A lone arginine supplies the only charge on an otherwise neutral, partly greasy site of the target, a phage tail collar domain-containing protein from Alphaproteobacteria. The binder is a nanobody, and both chains are numbered sequentially, without an antibody scheme. All structures and outcomes here are model predictions, and none comes from an experiment.

Target: MCLNPQTARAQVEPFIAQIATFGFNFCPNGWAPLNGQLIPINQNQALFALLGTYYGGNGTTNFALPTAKPIFSATGFPLTQCIALFGVFPSRN

Starting nanobody: QVQLQESGGGLVQAGGSLRLSCAVSGSISSILKLGWYRQAPGKQREFVASITVFDLISYRDSVKGRFTISRDNAKNTVYLQMNSLKPEDTAVYYCNAQSASSRDPTSVDNYWGQGTQVTVSS

The arginine, Arg92, lies in a target loop with Phe89. Nearby, a helical stretch presents Gln45, Ala46, Phe48, Ala49, Leu50 and Leu51, then leads into a loop carrying Thr53, Tyr54 and Gly59. Each step applies swaps to the parent, the best nanobody so far, and is compared with it.

The first step combines L56I and S107T. In the binder's CDR2, Leu56 rests against target Leu51 and Tyr54, while Ser107 in CDR3 only grazes Gln45, Ala46 and Phe89. The variant is expected to be a much weaker binder. No reliable pose emerges. Isoleucine is as greasy as leucine but branches nearer the backbone, which may spoil the fit.

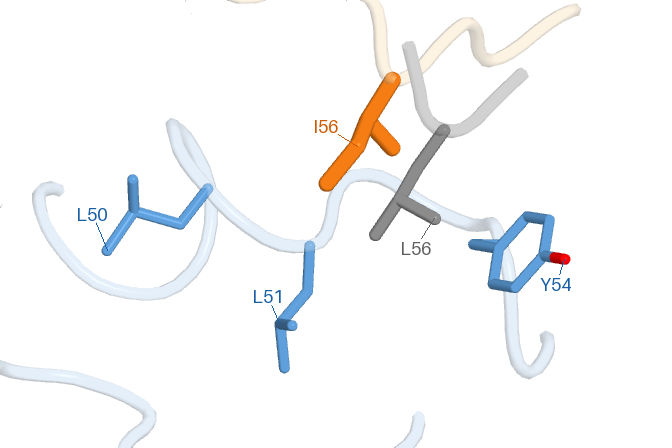
L56I beside target Leu50, Leu51 and Tyr54, with the old side chain gray, the new one orange and target residues blue. Here and below, any dashes link polar atoms that lie close in one sampled model; some don't hold up in repeat predictions, and the text doesn't count them.

Next come F54Q and S58N, both in CDR2. Binder Phe54 covers target Leu50 and Pro90, and Ser58 lies against Thr53, hydrogen bonding to the backbone of Thr53 and Tyr54. The pair is predicted to impair binding severely, and its placement is uncertain. Glutamine may cover a nonpolar patch poorly, or asparagine may be too long for serine's bonds.

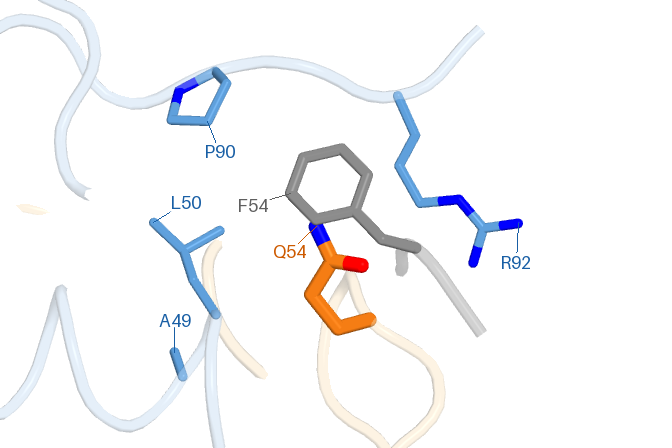
F54Q near target Ala49, Leu50, Pro90 and Arg92.

L56I returns, now with V108T. Leu56 contacts target Leu51 and Tyr54, and CDR3's Val108 nestles among Gln45, Ala46 and Phe89. This design comes out far behind in the prediction, without a trustworthy pose. Threonine keeps valine's shape but brings a hydroxyl to a largely nonpolar contact. L56I is shared with the first step, which makes it suspect, though it is never tested alone.

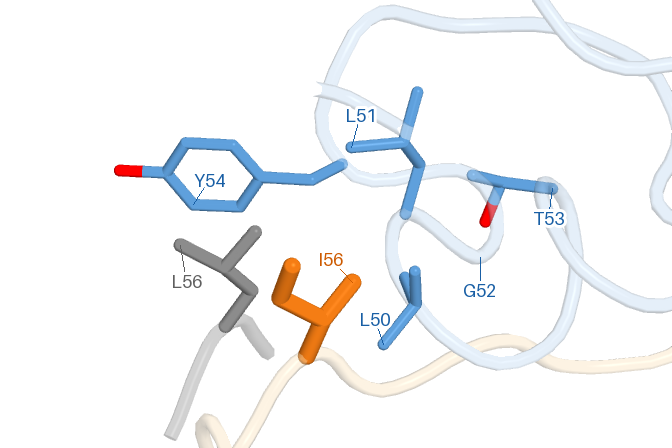
L56I with the target stretch from Leu50 to Tyr54.

L56V shortens the side chain facing target Leu51 and Tyr54, while Q98D replaces a CDR3 glutamine lying on Ala49. Together they are predicted to be strongly deleterious. The model cannot place the nanobody with confidence. Valine may lack the reach, and aspartate would put a charge beside a methyl group that cannot compensate it.

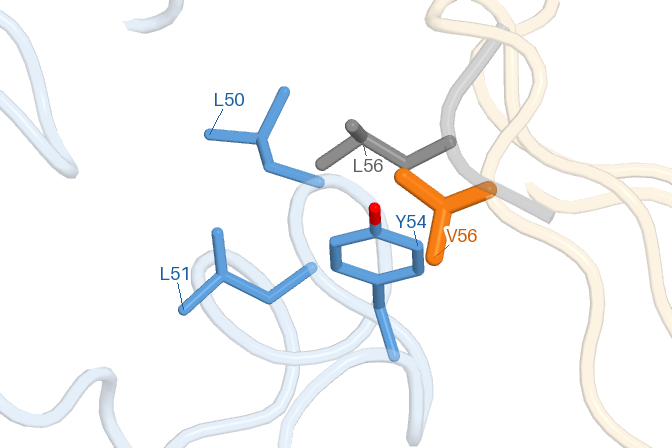
L56V alongside target Leu50, Leu51 and Tyr54.

F54Q and L56S change the binder's phenylalanine over target Leu50 and Pro90 and its leucine against Leu51 and Tyr54. A far weaker binder is expected. There is no dependable pose to inspect, but making both residues polar plausibly strips CDR2 of much of its hydrophobic grip.

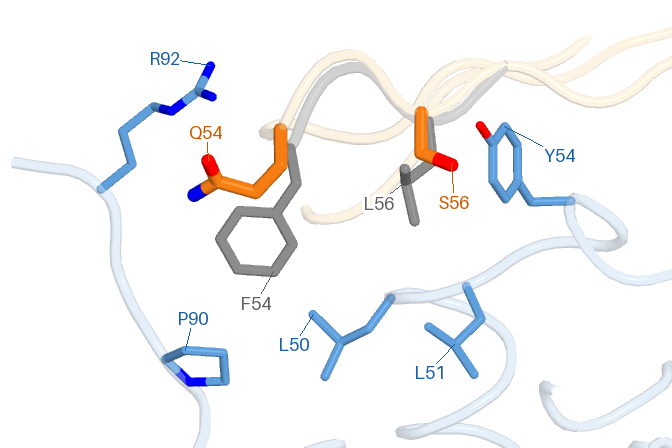
L56S and F54Q, laid onto the parent's pose, with target Leu50, Leu51, Tyr54, Pro90 and Arg92.

The following step pairs F54I, again over target Leu50 and Pro90, with T106S, where the CDR3 threonine leans on Phe86. The combination is predicted to be very harmful, and the binding mode is unresolved. Greasiness at binder position 54 may not suffice without a suitable shape, or the threonine's lost methyl may matter.

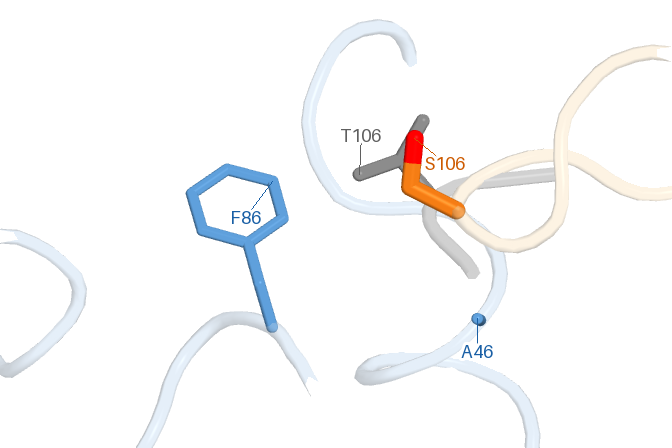
T106S near target Ala46 and Phe86.

K33R and A100I are tried together. Lys33 in CDR1 lies along target Phe48 and Ala49, and Ala100 in CDR3 touches Phe89. The swaps are predicted to improve binding greatly, and both enter the parent. Arg33 and Ile100 keep the same partners, and binder Gln98 gains a hydrogen bond to target Gln45. Isoleucine probably offers Phe89 more nonpolar surface, and arginine's flat tip may lie well against the helix, but the credit cannot be divided.

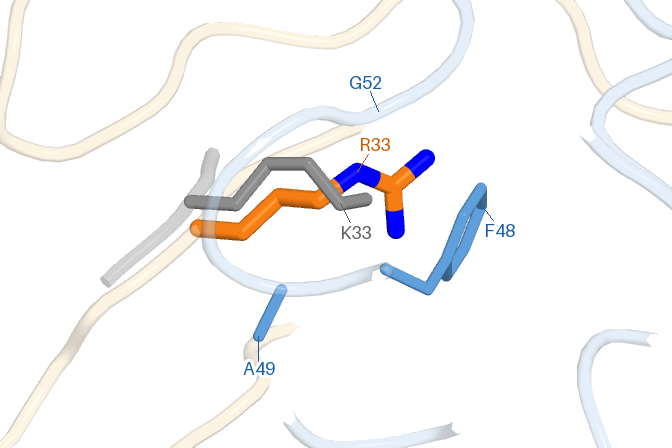
K33R beside target Phe48, Ala49 and Gly52.

On this new parent, D55E lengthens the CDR2 aspartate that forms a salt bridge with target Arg92, and V108L enlarges the valine among Gln45, Ala46 and Phe89. The result comes out far behind in the prediction. Glu55 hardly reaches Arg92, and the backbone of binder Phe54 loses the hydrogen bond it makes to that arginine in the parent. Leu108 keeps Gln45 and Phe89 but leaves Ala46, while binder Leu32 picks up Leu50. The salt bridge seems to need the right length as well as the right charge.

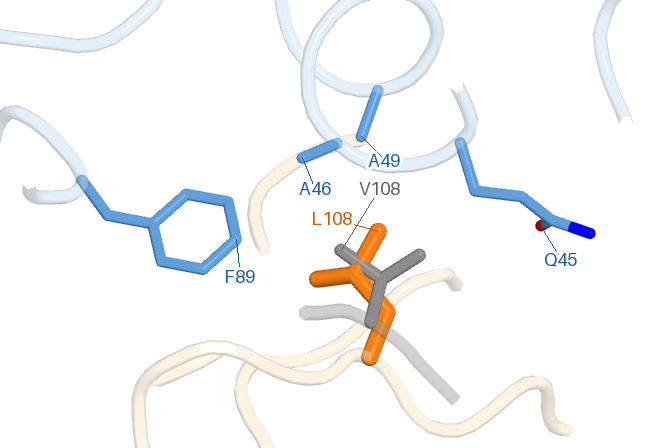
V108L among target Gln45, Ala46, Ala49 and Phe89.

S58T and S107I follow. In this parent, Ser58 hydrogen bonds to the side chain of target Thr53 as well as the backbone of Thr53 and Tyr54, and Ser107 just brushes Phe89. The pair is predicted to be highly deleterious, leaving no credible pose. Threonine retains a hydroxyl, but its methyl could crowd the close approach to the target loop. Isoleucine might also disturb CDR3.

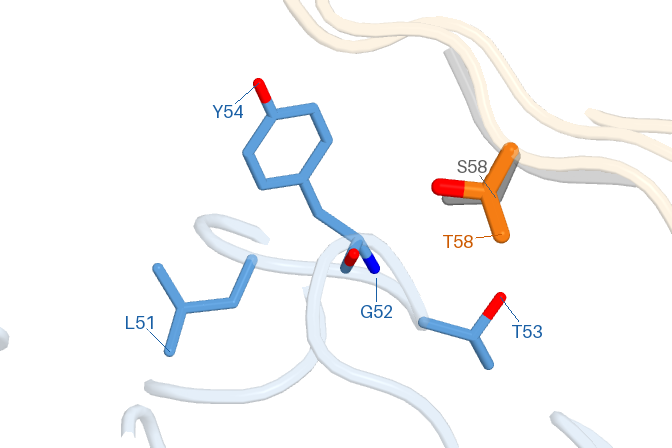
S58T, laid onto the parent's pose, by target Leu51, Gly52, Thr53 and Tyr54.

Then F54W is combined with N110E. Binder Phe54 now contacts target Leu50, Pro90 and Arg92, and Asn110 in CDR3 hydrogen bonds to Gln45. The variant is expected to be a weaker binder. Trp54 touches the same residues, though without the backbone bond to Arg92. Glu110 finds no lasting partner, and binder Gln98 also loses its bond to Gln45. The loosening around Gln45 is a plausible cause, and the larger ring brings no new partners to offset it.

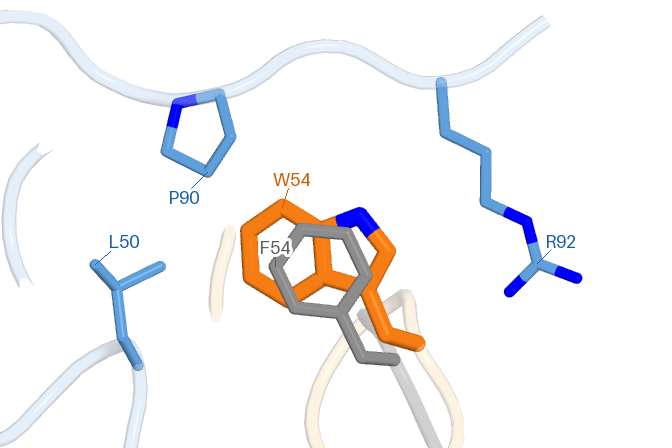
F54W over target Leu50, Pro90 and Arg92.

I100L and S107V both face target Phe89, which Ile100 presses against and Ser107 merely skims. They are predicted to impair binding sharply, and the pose becomes unreliable. Both new residues are nonpolar, so the contacts give little explanation, although altered branching could reshape CDR3.

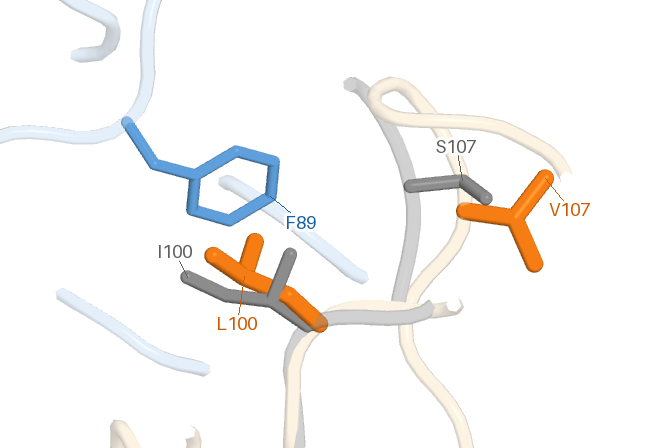
I100L and S107V around target Phe89.

S58Y replaces the serine bonded to target Thr53 and Tyr54, and P105M replaces a CDR3 proline at the fringe of Phe89. This step is predicted to be very harmful. No convincing complex forms in the model. Tyrosine is probably too bulky for serine's place, and removing proline may loosen the loop.

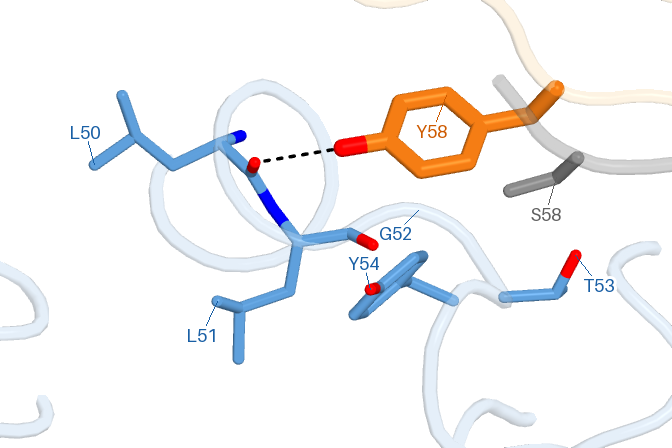
S58Y with the target stretch from Leu50 to Tyr54.

L32Y and D55T alter the CDR1 leucine that spans target Ala49 and Phe89 and the aspartate paired with Arg92. The design falls far behind in the prediction, with its position in doubt. Threonine cannot form a salt bridge, and tyrosine may overfill the space between the target's helix and loop.

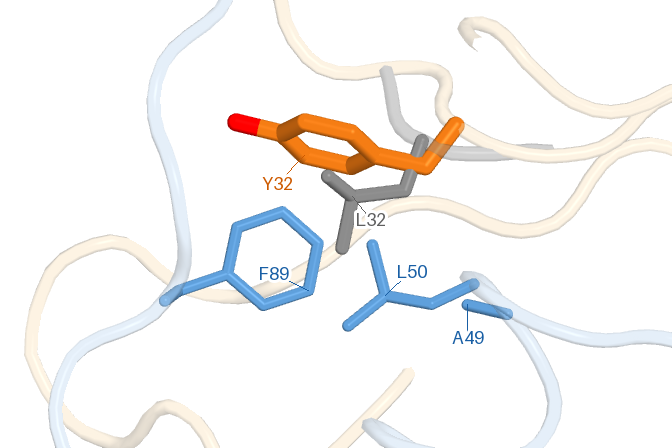
L32Y near target Ala49, Leu50 and Phe89.

T52A trims the CDR2 threonine resting on target Leu50, while D55S replaces the partner of Arg92. A much weaker binder is expected. Ala52 scarcely meets Leu50, Ser55 has no stable contact, and the bond from binder Phe54's backbone to Arg92 disappears. Binder Arg33 leaves Phe48 and hydrogen bonds to the backbone of Ala49 and Leu50, which apparently cannot make up for the losses in CDR2.

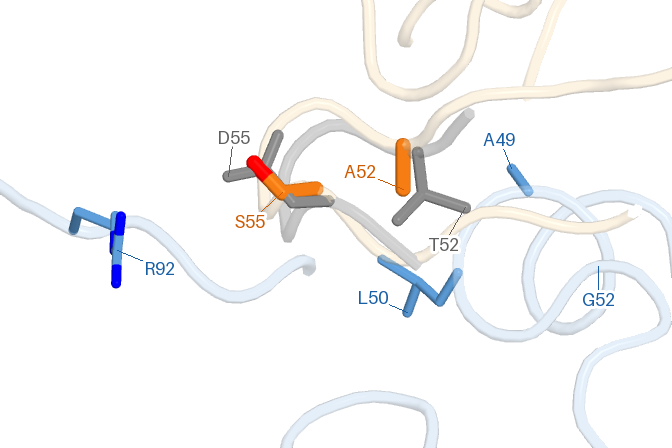
T52A and D55S with target Ala49, Leu50, Gly52 and Arg92.

The same positions are varied with T52S and D55Q, again starting from threonine on target Leu50 and aspartate on Arg92. These swaps are predicted to be deleterious. Ser52 only grazes Ala49, Gln55 holds nothing steadily, and the backbone bond from binder Phe54 to Arg92 is again lost. Polar groups alone seem unable to replace threonine's methyl and aspartate's charge.

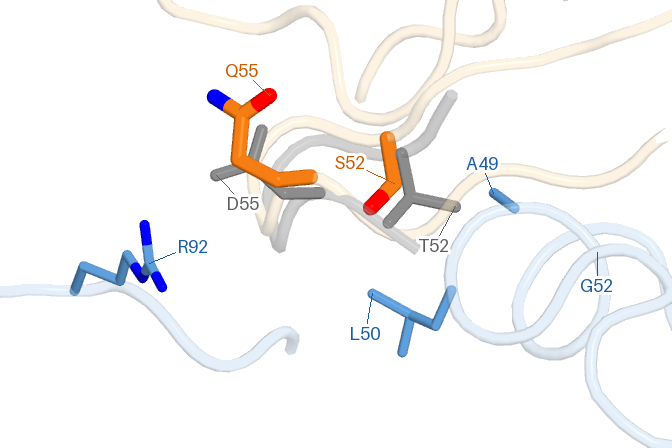
T52S and D55Q with target Ala49, Leu50, Gly52 and Arg92.

F54P comes with S107K. Binder Phe54 covers target Leu50, Pro90 and Arg92 and bonds to the arginine through its backbone, while Ser107 sits at the edge of Phe89. The pair is predicted to impair binding heavily. Pro54 retains only a glancing contact with Arg92, and Lys107 stays peripheral. Binder Phe47 gains packing against Thr53, and binder Val53 against Arg92. Proline likely hurts by uncovering Leu50 and constraining the CDR2 backbone.

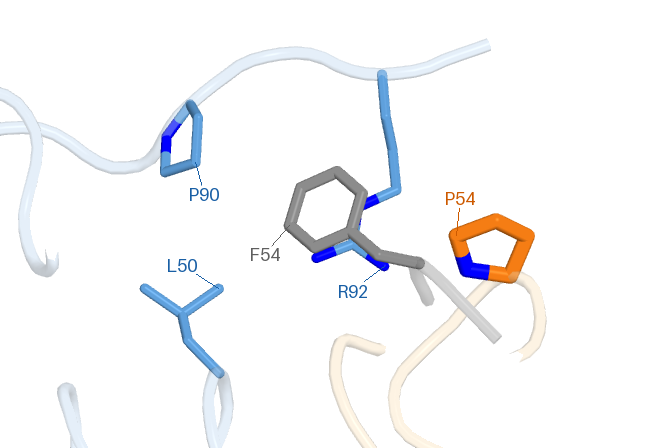
F54P near target Leu50, Pro90 and Arg92.

F54L is paired with Q98M. The phenylalanine has those same contacts with target Leu50, Pro90 and Arg92, and Gln98 lies on Ala49 and hydrogen bonds to Gln45. The variant comes out ahead in the prediction and becomes the parent, keeping both swaps. Leu54 gives up packing on Pro90 and Arg92 but preserves the Leu50 contact and the backbone bond. Met98 trades glutamine's hydrogen bond for packing across Gln45, Phe48 and Ala49. Binder Thr52 gains a bond to the backbone of Leu50, while Ser58 loses its bonds to Thr53. Methionine's broader coverage of the helix may explain the gain, though neither swap is isolated.

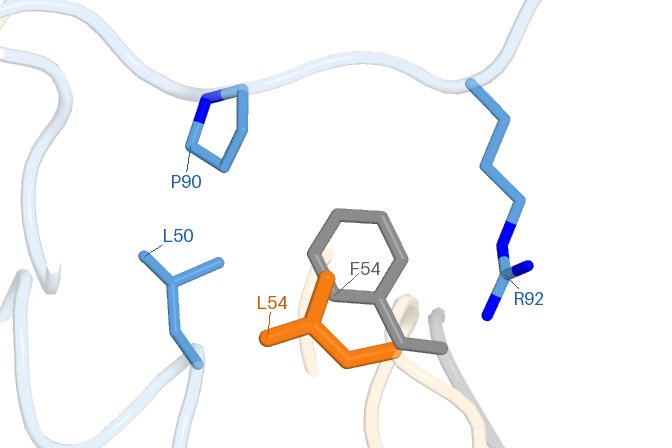
F54L beside target Leu50, Pro90 and Arg92.

L32S and R33G change neighbors in CDR1, where Leu32 touches target Ala49 and Phe89, and Arg33 touches Phe48 and Ala49. The variant is expected to be a far weaker binder, and it has no secure pose. Such small residues presumably leave the helix around Ala49 poorly covered.

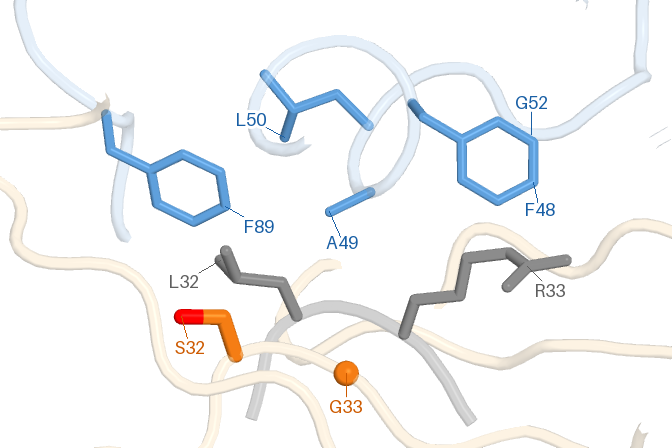
L32S and R33G with target Phe48, Ala49, Leu50, Gly52 and Phe89.

The best design overall carries K33R, F54L, Q98M and A100I. It comes out far ahead of the starting nanobody in the prediction, with a confidently modelled interface.

Final nanobody: QVQLQESGGGLVQAGGSLRLSCAVSGSISSILRLGWYRQAPGKQREFVASITVLDLISYRDSVKGRFTISRDNAKNTVYLQMNSLKPEDTAVYYCNAMSISSRDPTSVDNYWGQGTQVTVSS

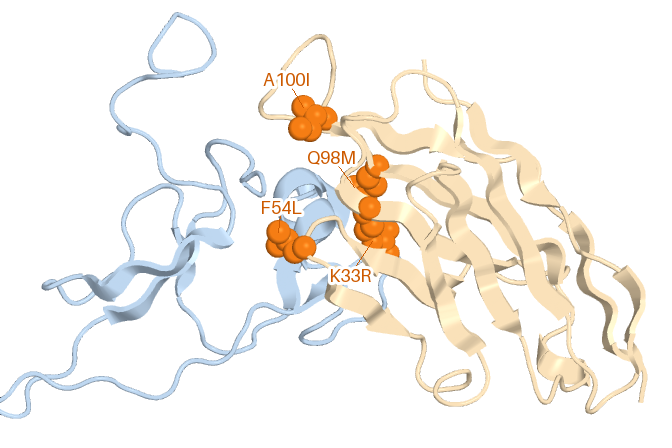
The final complex, with the target pale blue, the binder pale orange and side chains that differ from the start as orange spheres.

For this target, the predictions favor well-fitted nonpolar cover over the helix and Phe89. Binder Leu32, Arg33 and Met98 surround target Ala49, while Ile100 and Val108 join Leu32 on Phe89. In CDR2, Thr52 and Leu54 cover target Leu50, and Leu56 meets Leu51 and Tyr54. Binder position 54 need not be aromatic, at least alongside Met98.

The favored polar contacts come from short side chains and the backbone. Binder Asp55 pairs with target Arg92, supported by the backbones of Val53 and Leu54. Binder Ser58 bonds to the backbone of target Tyr54, and Asn110 to Gln45. In the framework, Tyr37 and Phe47 hold target Gly59 and Thr60, though neither binder position is varied.

The predictions discourage lengthening or neutralizing binder Asp55, enlarging Ser58, shrinking Thr52 or the CDR1 pair, and putting polar residues on the nonpolar contacts. Even close substitutes for Leu56, Ile100 and Val108 appear only in designs that fall behind. Because every swap has a partner, these are inferences from pairs, but they suggest that shape and reach matter here as much as chemical class.